Substitutions in a minibinder against thiamine diphosphokinase

The target is thiamine diphosphokinase from Rhodobacterales.

Target sequence: MTNSSHFTVTQGVNLIGGGLVNEQDINDIRKSGKSLFCADSGLNYALKNNLLVSGLIGDLDSVDSQKDATYPVIFDQSQDTNDLEKSLDAINAKYIICYGFLGGRLDHSLASFNVISKTKQVVFLIGEEDVCVVCPKNLKLNLPIGTRFALFPMDKTFAKSKGLMWNLDGILMSPNGRISTSNESIEKHIEIWIDDGLALAIFPRNTLPTIINQWPF

Starting binder sequence: MSRYEEVVETIRTELKSQFGVNFSDEEFKELLDLASELGLSIVYEFDFDGKPYIRIDAQGADEEDVKKIKDYLKRFGLDIDEKYFEIYKN

Predicted complex (target, then binder):
Amino acid sequence: MTNSSHFTVTQGVNLIGGGLVNEQDINDIRKSGKSLFCADSGLNYALKNNLLVSGLIGDLDSVDSQKDATYPVIFDQSQDTNDLEKSLDAINAKYIICYGFLGGRLDHSLASFNVISKTKQVVFLIGEEDVCVVCPKNLKLNLPIGTRFALFPMDKTFAKSKGLMWNLDGILMSPNGRISTSNESIEKHIEIWIDDGLALAIFPRNTLPTIINQWPF
Amino acid sequence: MSRYEEVVETIRTELKSQFGVNFSDEEFKELLDLASELGLSIVYEFDFDGKPYIRIDAQGADEEDVKKIKDYLKRFGLDIDEKYFEIYKN
Repeated sequence: MTNSSHFTVTQGVNLIGGGLVNEQDINDIRKSGKSLFCADSGLNYALKNNLLVSGLIGDLDSVDSQKDATYPVIFDQSQDTNDLEKSLDAINAKYIICYGFLGGRLDHSLASFNVISKTKQVVFLIGEEDVCVVCPKNLKLNLPIGTRFALFPMDKTFAKSKGLMWNLDGILMSPNGRISTSNESIEKHIEIWIDDGLALAIFPRNTLPTIINQWPF
Repeated sequence: MSRYEEVVETIRTELKSQFGVNFSDEEFKELLDLASELGLSIVYEFDFDGKPYIRIDAQGADEEDVKKIKDYLKRFGLDIDEKYFEIYKN
């Protein structure tokens, strides 16, 4: 672990950004009991909704506006990184659940997928309907039969699976070649193997607690 | 070393570095399990002046749960303050 003036947290945490955030997001954060970090203008959602804030990651403007804050503020003025990258550099946690980084402008969502593909951290990106996370090398889950699932390669990826309607059998996937969307479980127990490469796993949003409980941390 | 293992080892090292407390493997696991059961996080961070500290993040926890972790820490000569639940040595 690099020496850092950042946050190191033994549990999963929430991170809220400045993108699209709805009432369900706020309710999920409030009910979670997890530390809440804010990226830049994401703080506005927390203040408006009276959420307790464990920390703020922002640039010079954000730091100035929070001189009376009762929570730590991390100043990050990096020119080459977006708010999600800055936050992931500042926060070391078991996993990070991210709200306000998907939806709206398409290029911002693509940037978020790029960022989570490069980090060592376990990051769950929350959208309106889905949760997106980098698929571990071997993922074993018990899910209700008929659970929607997608595997989207971010690079050349060889994958195998069990328990899906359209099992993967080691064929080559790539962002501009074969992909695996609109798949679903047909058995309670599903398993995914990533032999080489990197792929995003995408699940219905409501499966997040089940997925986290079974995740191979 | 997994990210999770890195996080917990950092916390253990800082408790030793800042307070001189050497948790055994079993004692540290007990602390982590207790925090997890109670929905509490152990947080290593820096204040505005760059000074490191360790605290309990007790968002949503009731007084009874906070007391349980406080009582466990007292076994090692540690306590937590009332405002930020910062860990300090008695």

All structures and binding outcomes described here were predicted by computation, not measured.

The first step made the substitution I42Y in the binder's first strand, where I42 formed backbone hydrogen bonds with target T10. With I42Y, the binder was predicted to hold the target far less firmly than the starting design did. No reliable pose emerged. Tyrosine offers the same backbone groups as isoleucine, so the side chain was the likely cause: a large ring may not fit where the two chains pair. The starting design remained the current lead.

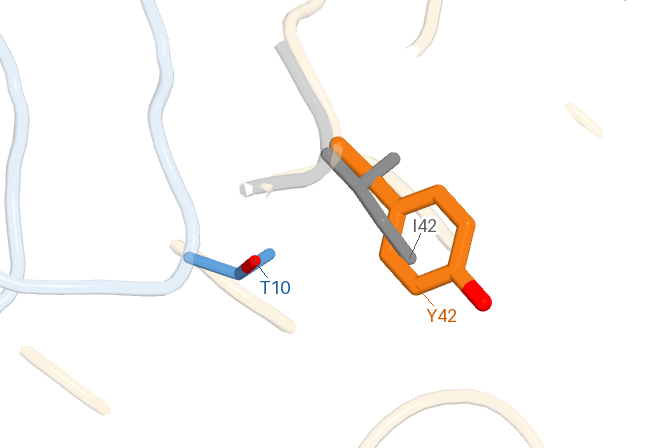
I42Y beside target T10, with the old side chain in gray, the new one in orange and target residues in blue. Throughout, dashed lines are the polar contacts of just the one model drawn; only those that persist from model to model count as bonds in the text.

The next step altered the binder by E6K, reversing the charge of a first-helix residue that had no steady contact with the target. The predicted grip loosened, and the substitution was dropped. The binder could not be placed with confidence, so the contacts offer no explanation, though charge can matter even without direct contact.

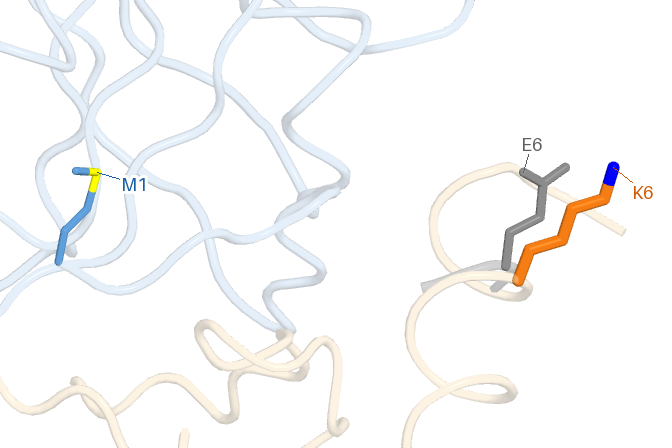
E6K, shown with target M1.

In the binder's first strand, V43 packed against target V9, and V43A shortened it to a methyl group. Carrying V43A, the modelled complex appeared far less stable than the current lead, and the valine stayed. The variant had no dependable pose. Alanine offers less hydrophobic surface and favors strands less than valine does, and either could have undermined the pairing.

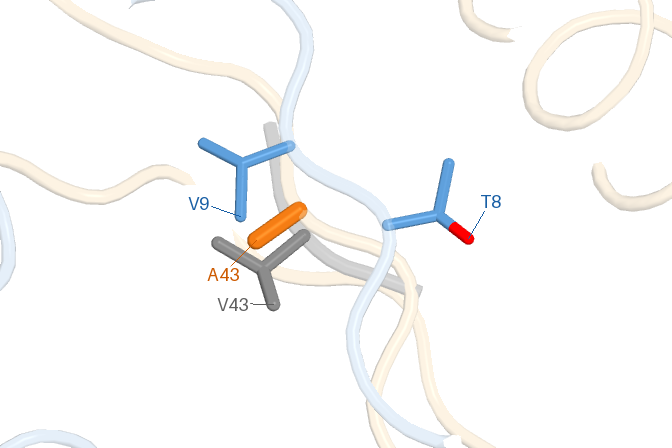
V43A, shown with target T8 and V9.

The following step combined R3K and G60S. Binder R3, in the first helix, hydrogen-bonded to target N92 and packed against Q121, while the loop residue G60 had no consistent contact. Predicted binding improved, and the pair entered the current lead. K3 kept both of arginine's contacts and also packed against target N92, and S60 grazed target G33. Binder F46 lost its packing on target S5, and binder D57 its hydrogen bond to target S54. The slimmer lysine may have settled more closely against the target, but neither substitution was tested alone.

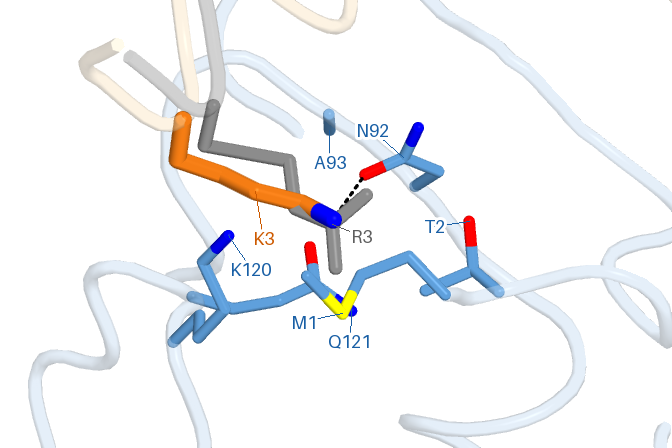
R3K, shown with target M1, T2, N92, A93, K120 and Q121.

V43Y placed an aromatic ring at the binder position where valine rested on target V9. Here the substitution sharply lowered predicted binding and was discarded. No trustworthy pose was found. Since both a smaller and a larger residue fared badly, the site probably needed something close to valine's size and branched shape.

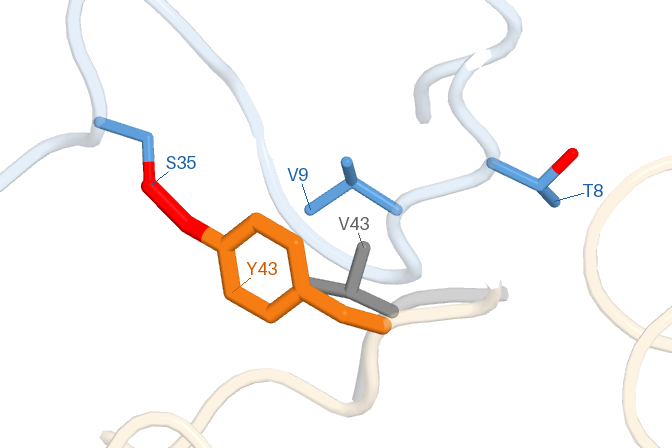
V43Y, shown with target T8, V9 and S35.

S2T and Y44L came next, together. Binder S2, just before the first helix, only brushed target F217, while Y44 in the first strand packed on target T8 and shared a backbone hydrogen bond with it. With these substitutions, the binder was expected to hold the target more firmly, and both were carried forward. T2 now packed on target F217, plausibly through its added methyl group, and L44 preserved the contacts with target T8, so these did not require a ring.

The interface also shifted elsewhere. Binder D57 regained its hydrogen bond to target S54, and binder Q59 gave up one to that serine while gaining packing and a backbone hydrogen bond with target G33. A salt bridge that the previous lead had formed between binder E6 and target K120 disappeared. The gain could not be assigned to either substitution alone.

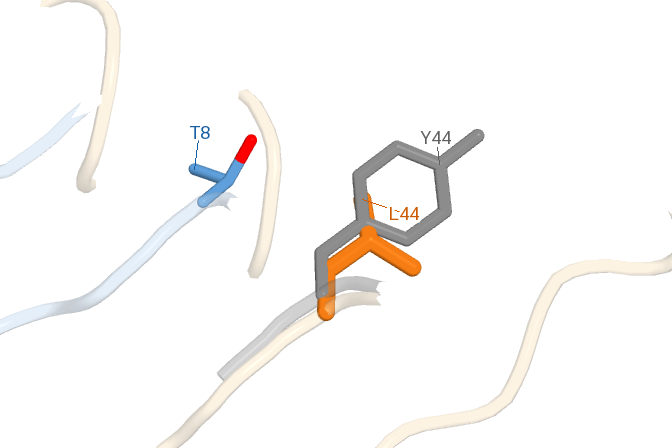
Y44L, shown with target T8.

The binder was then altered by E45Y, at a first-strand position that packed against target F7. Its modelled grip weakened, so the glutamate was retained. Y45 still packed on target F7 and also reached P72. Tyrosine might seem a natural partner for these nonpolar rings, and the contacts do not explain the decline. Touching more of the target did not in itself make a better design.

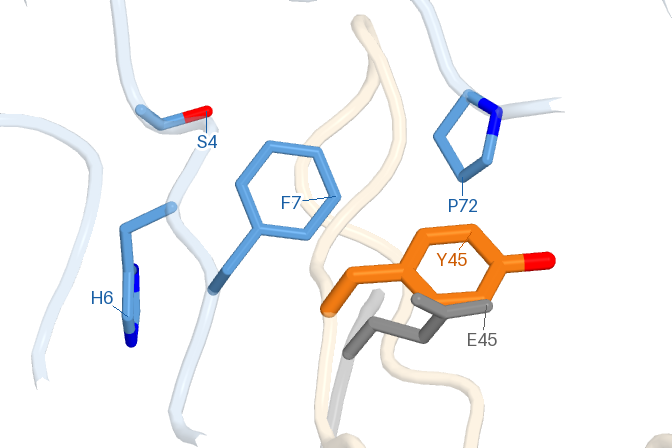
E45Y, shown with target S4, H6, F7 and P72.

Q59F changed a binder loop residue that packed on target G33 and L52 and hydrogen-bonded to the backbone of each. Carrying Q59F, the complex was predicted to be much less stable than the current lead, which was kept. F59 made only glancing contact with target L52. Phenylalanine has no side-chain group for ordinary hydrogen bonding, and its bulk may also have pushed the loop away from target G33, which would account for losing even the bond between backbones.

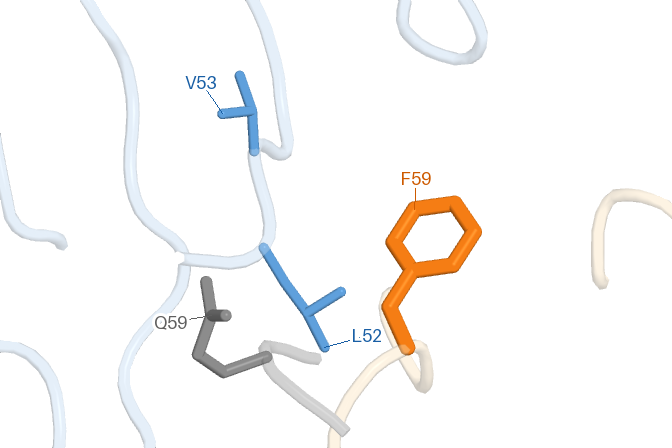
Q59F, shown with target L52 and V53, with the old binder laid onto the new pose.

The next step was L32F, in the binder's second helix, where leucine packed on target T10. Computed binding suffered heavily, and the substitution was set aside. The model gave no convincing placement. Both residues are hydrophobic, so shape was the likelier problem: a rigid ring may not have fitted the space that leucine filled.

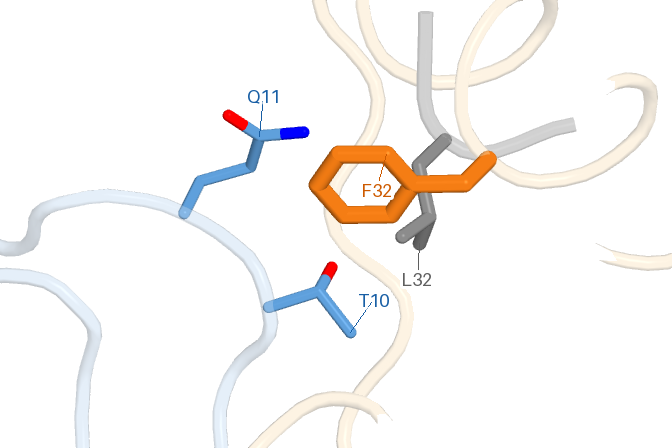
L32F, shown with target T10 and Q11.

E45Y was then paired with its first-strand neighbor F46Y. Binder E45 lay against target F7, while F46 packed on target H6 and made a backbone hydrogen bond to S4. Here the pair lowered predicted binding, and neither was kept. Y45 again touched target F7 and P72, and Y46 stayed on H6 but lacked the bond to S4. E45Y had caused a similar decline alone, so it may have been enough to explain this one.

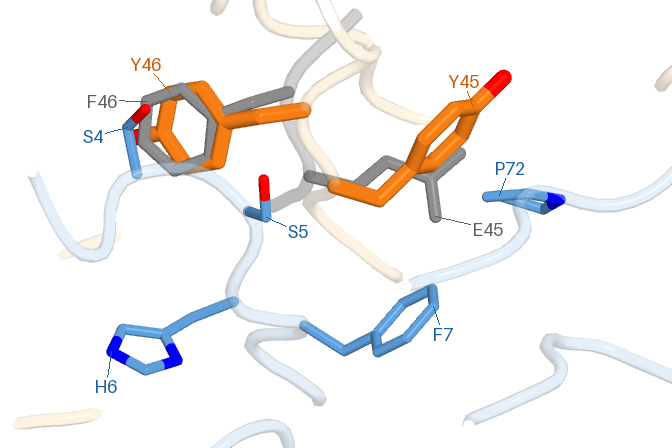
E45Y and F46Y, shown with target S4, S5, H6, F7 and P72.

Another step joined A35R with L44V. Binder A35, in the second helix, lightly touched target Q11, and L44 packed on target T8 and paired with its backbone. With both substitutions, the binder was predicted to hold the target much less firmly, and the current lead stood. No clear pose remained. Arginine may have crowded a spot suited to alanine, or valine may have lacked the reach of leucine and tyrosine, but the two effects could not be separated.

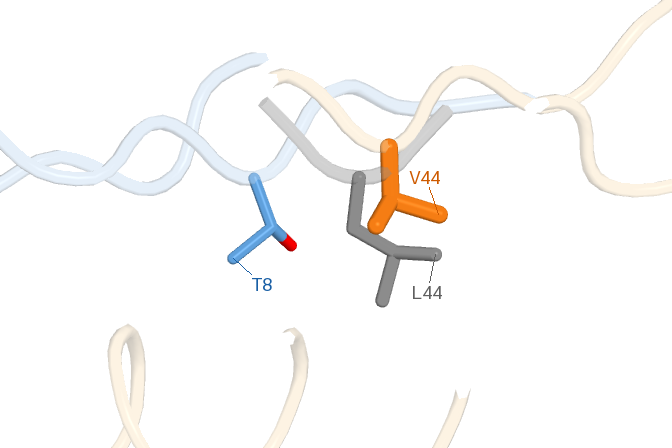
L44V, shown with target T8.

The binder was next altered by I42Q. In the current lead, I42 packed on target T10 as well as hydrogen-bonding with it through the backbone. The computed grip loosened greatly, and isoleucine stayed. As with tyrosine, the variant found no reliable pose. Both replacements added a polar group and removed the branch next to the backbone, which suggests that a compact, nonpolar, branched side chain supported the strand pairing.

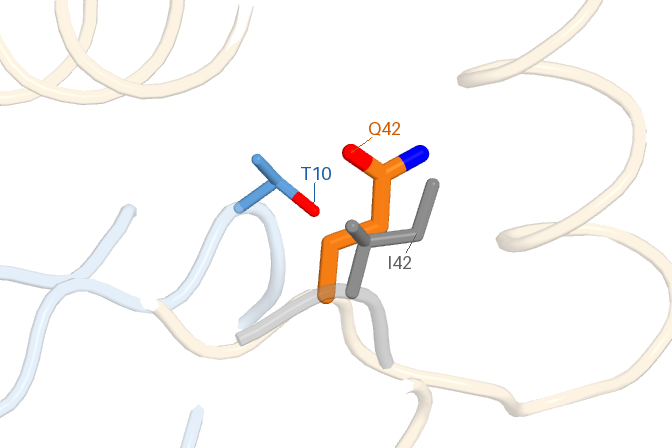
I42Q, shown with target T10.

S36Y enlarged a residue in the binder's second helix that hydrogen-bonded to target Q11. Carrying S36Y, the modelled complex appeared about as stable as the current lead, and the substitution was not adopted. Y36 packed against target Q11 in place of the hydrogen bond. The site evidently had room for a ring, and the packing may have roughly offset the lost bond.

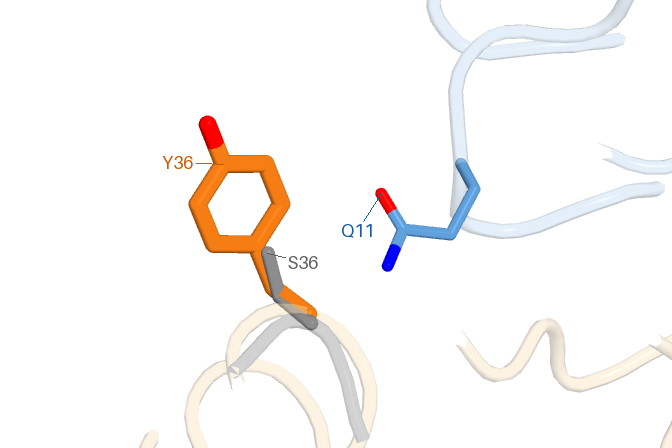
S36Y, shown with target Q11.

S36D changed the same binder serine, with its hydrogen bond to target Q11, into a short acidic residue. Predicted binding improved, and this design became the current lead. D36 both hydrogen-bonded to target Q11 and packed against it, although binder L40 lost a backbone hydrogen bond to that glutamine. A carboxylate is a good acceptor for a glutamine amide, and aspartate may have succeeded by combining what serine and tyrosine had offered separately.

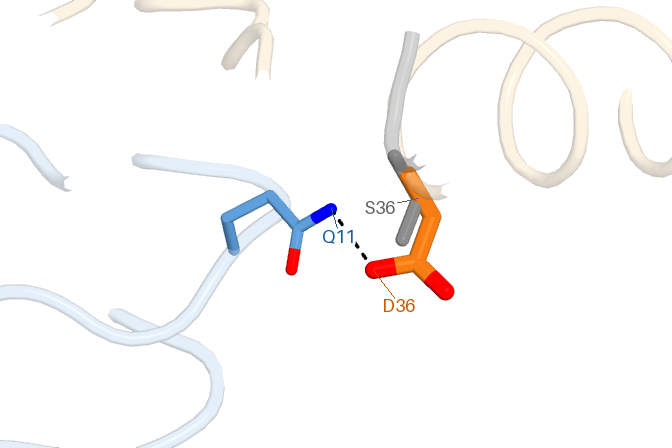
S36D, shown with target Q11.

G39N added a side chain in the loop between the binder's second helix and first strand, where glycine barely reached target G33. Here the substitution raised predicted binding and joined the current lead. N39 hydrogen-bonded to the backbone of target S32 and to K34. Asparagine can adopt some of the turn conformations that favor glycine, so it probably preserved the loop while supplying an amide able to both donate and accept hydrogen bonds.

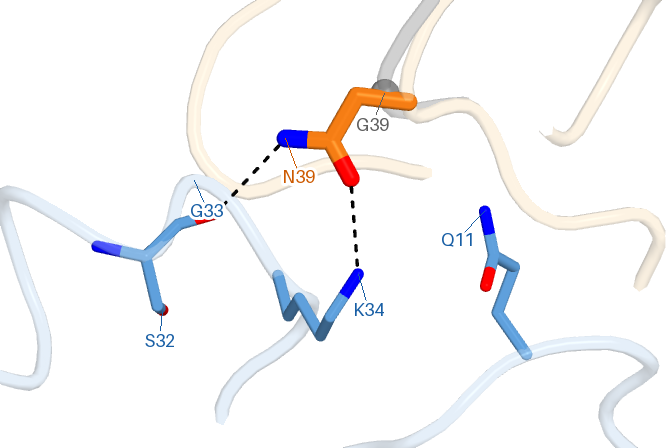
G39N, shown with target Q11, S32, G33 and K34.

L32I and N39D were then made together. Binder L32 packed on target T10, and N39 held its hydrogen bonds with target S32 and K34. With this pair, the binder was expected to hold the target far less firmly, and both were rejected. I32 scarcely touched target T10, and D39 lost asparagine's bonds and merely brushed target Q11. Binder D57 lost its bond to target S54, and binder Q59 its contacts with target G33. Binder E6 regained the salt bridge with target K120 and binder V7 packed on target T10, but these did not compensate.

A charged aspartate side chain cannot donate a hydrogen bond to a backbone carbonyl, and isoleucine, like phenylalanine, differs from leucine in shape. Either change, or both, could have caused the decline.

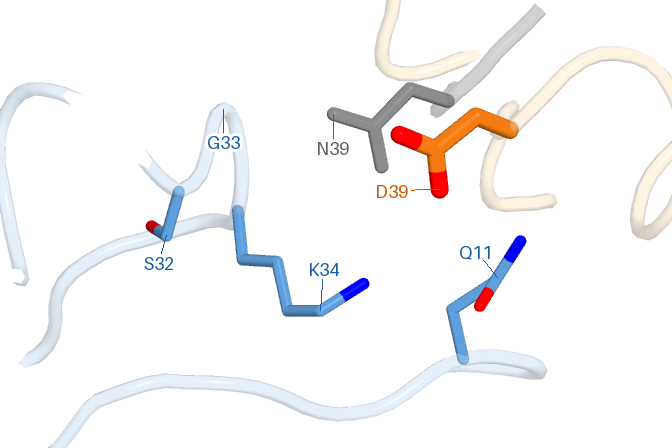
N39D, shown with target Q11, S32, G33 and K34.

The binder was also altered by V7I and F46Y. V7, in the first helix, packed on target T8, N92 and A93, and F46 packed on target H6. The predicted grip stayed about as it was, and the pair was not carried forward. Both new residues kept the same partners, while binder T10 lost its packing on target T8. The extra carbon and hydroxyl seemed tolerated without adding anything useful, though opposing effects could have cancelled.

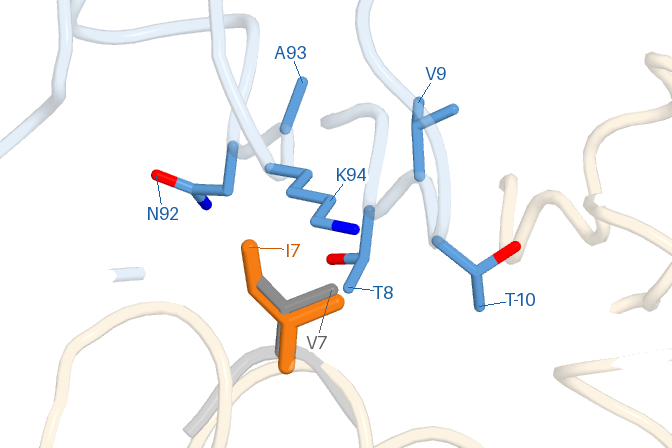
V7I, shown with target T8, V9, T10, N92, A93 and K94.

The best design overall was the lead reached with G39N, carrying S2T, R3K, S36D, G39N, Y44L and G60S. It was predicted to bind far better than the starting design, with a confidently modelled interface.

Final binder sequence: MTKYEEVVETIRTELKSQFGVNFSDEEFKELLDLADELNLSIVLEFDFDGKPYIRIDAQSADEEDVKKIKDYLKRFGLDIDEKYFEIYKN

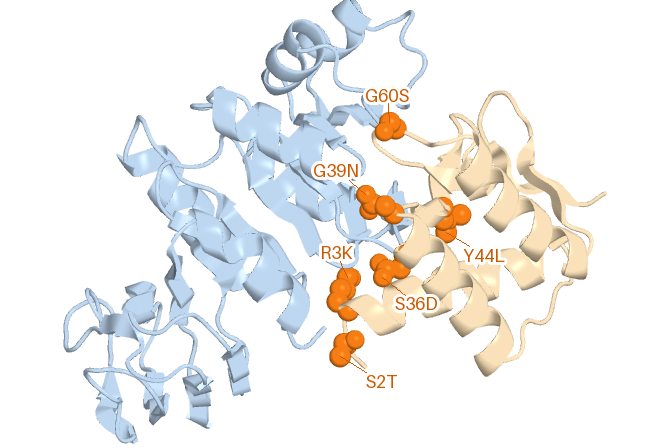
The whole final complex, with the target in pale blue, the binder in pale orange and the side chains that differ from the start as orange spheres.

For this target, the predictions favor a binder strand that runs along target H6 to Q11, with backbone hydrogen bonds from binder positions 42 and 44 to target T10 and T8. They favor branched nonpolar residues at binder I42 and V43, with L32 packing on target T10. Leucine served at position 44, glutamate at 45 and an aromatic ring at 46. In the binder's first helix, V7 and I11 cover target T8 and its surroundings and K3 meets target N92 and Q121, while T2, just ahead of the helix, rests on target F217.

Around this center, the predictions favor polar side chains: binder N39 for target S32 and K34, D57 for target S35 and S54, and Q59 for the backbone at target G33 and L52. Aspartate suited binder position 36 beside target Q11, although the final model showed it only packing there. The predictions argue against aromatic rings at binder positions 32, 42, 43, 45 and 59, glutamine at 42, alanine at 43 and lysine at 6. A35R with L44V, and L32I with N39D, were disfavored as pairs, with the share of each substitution unresolved.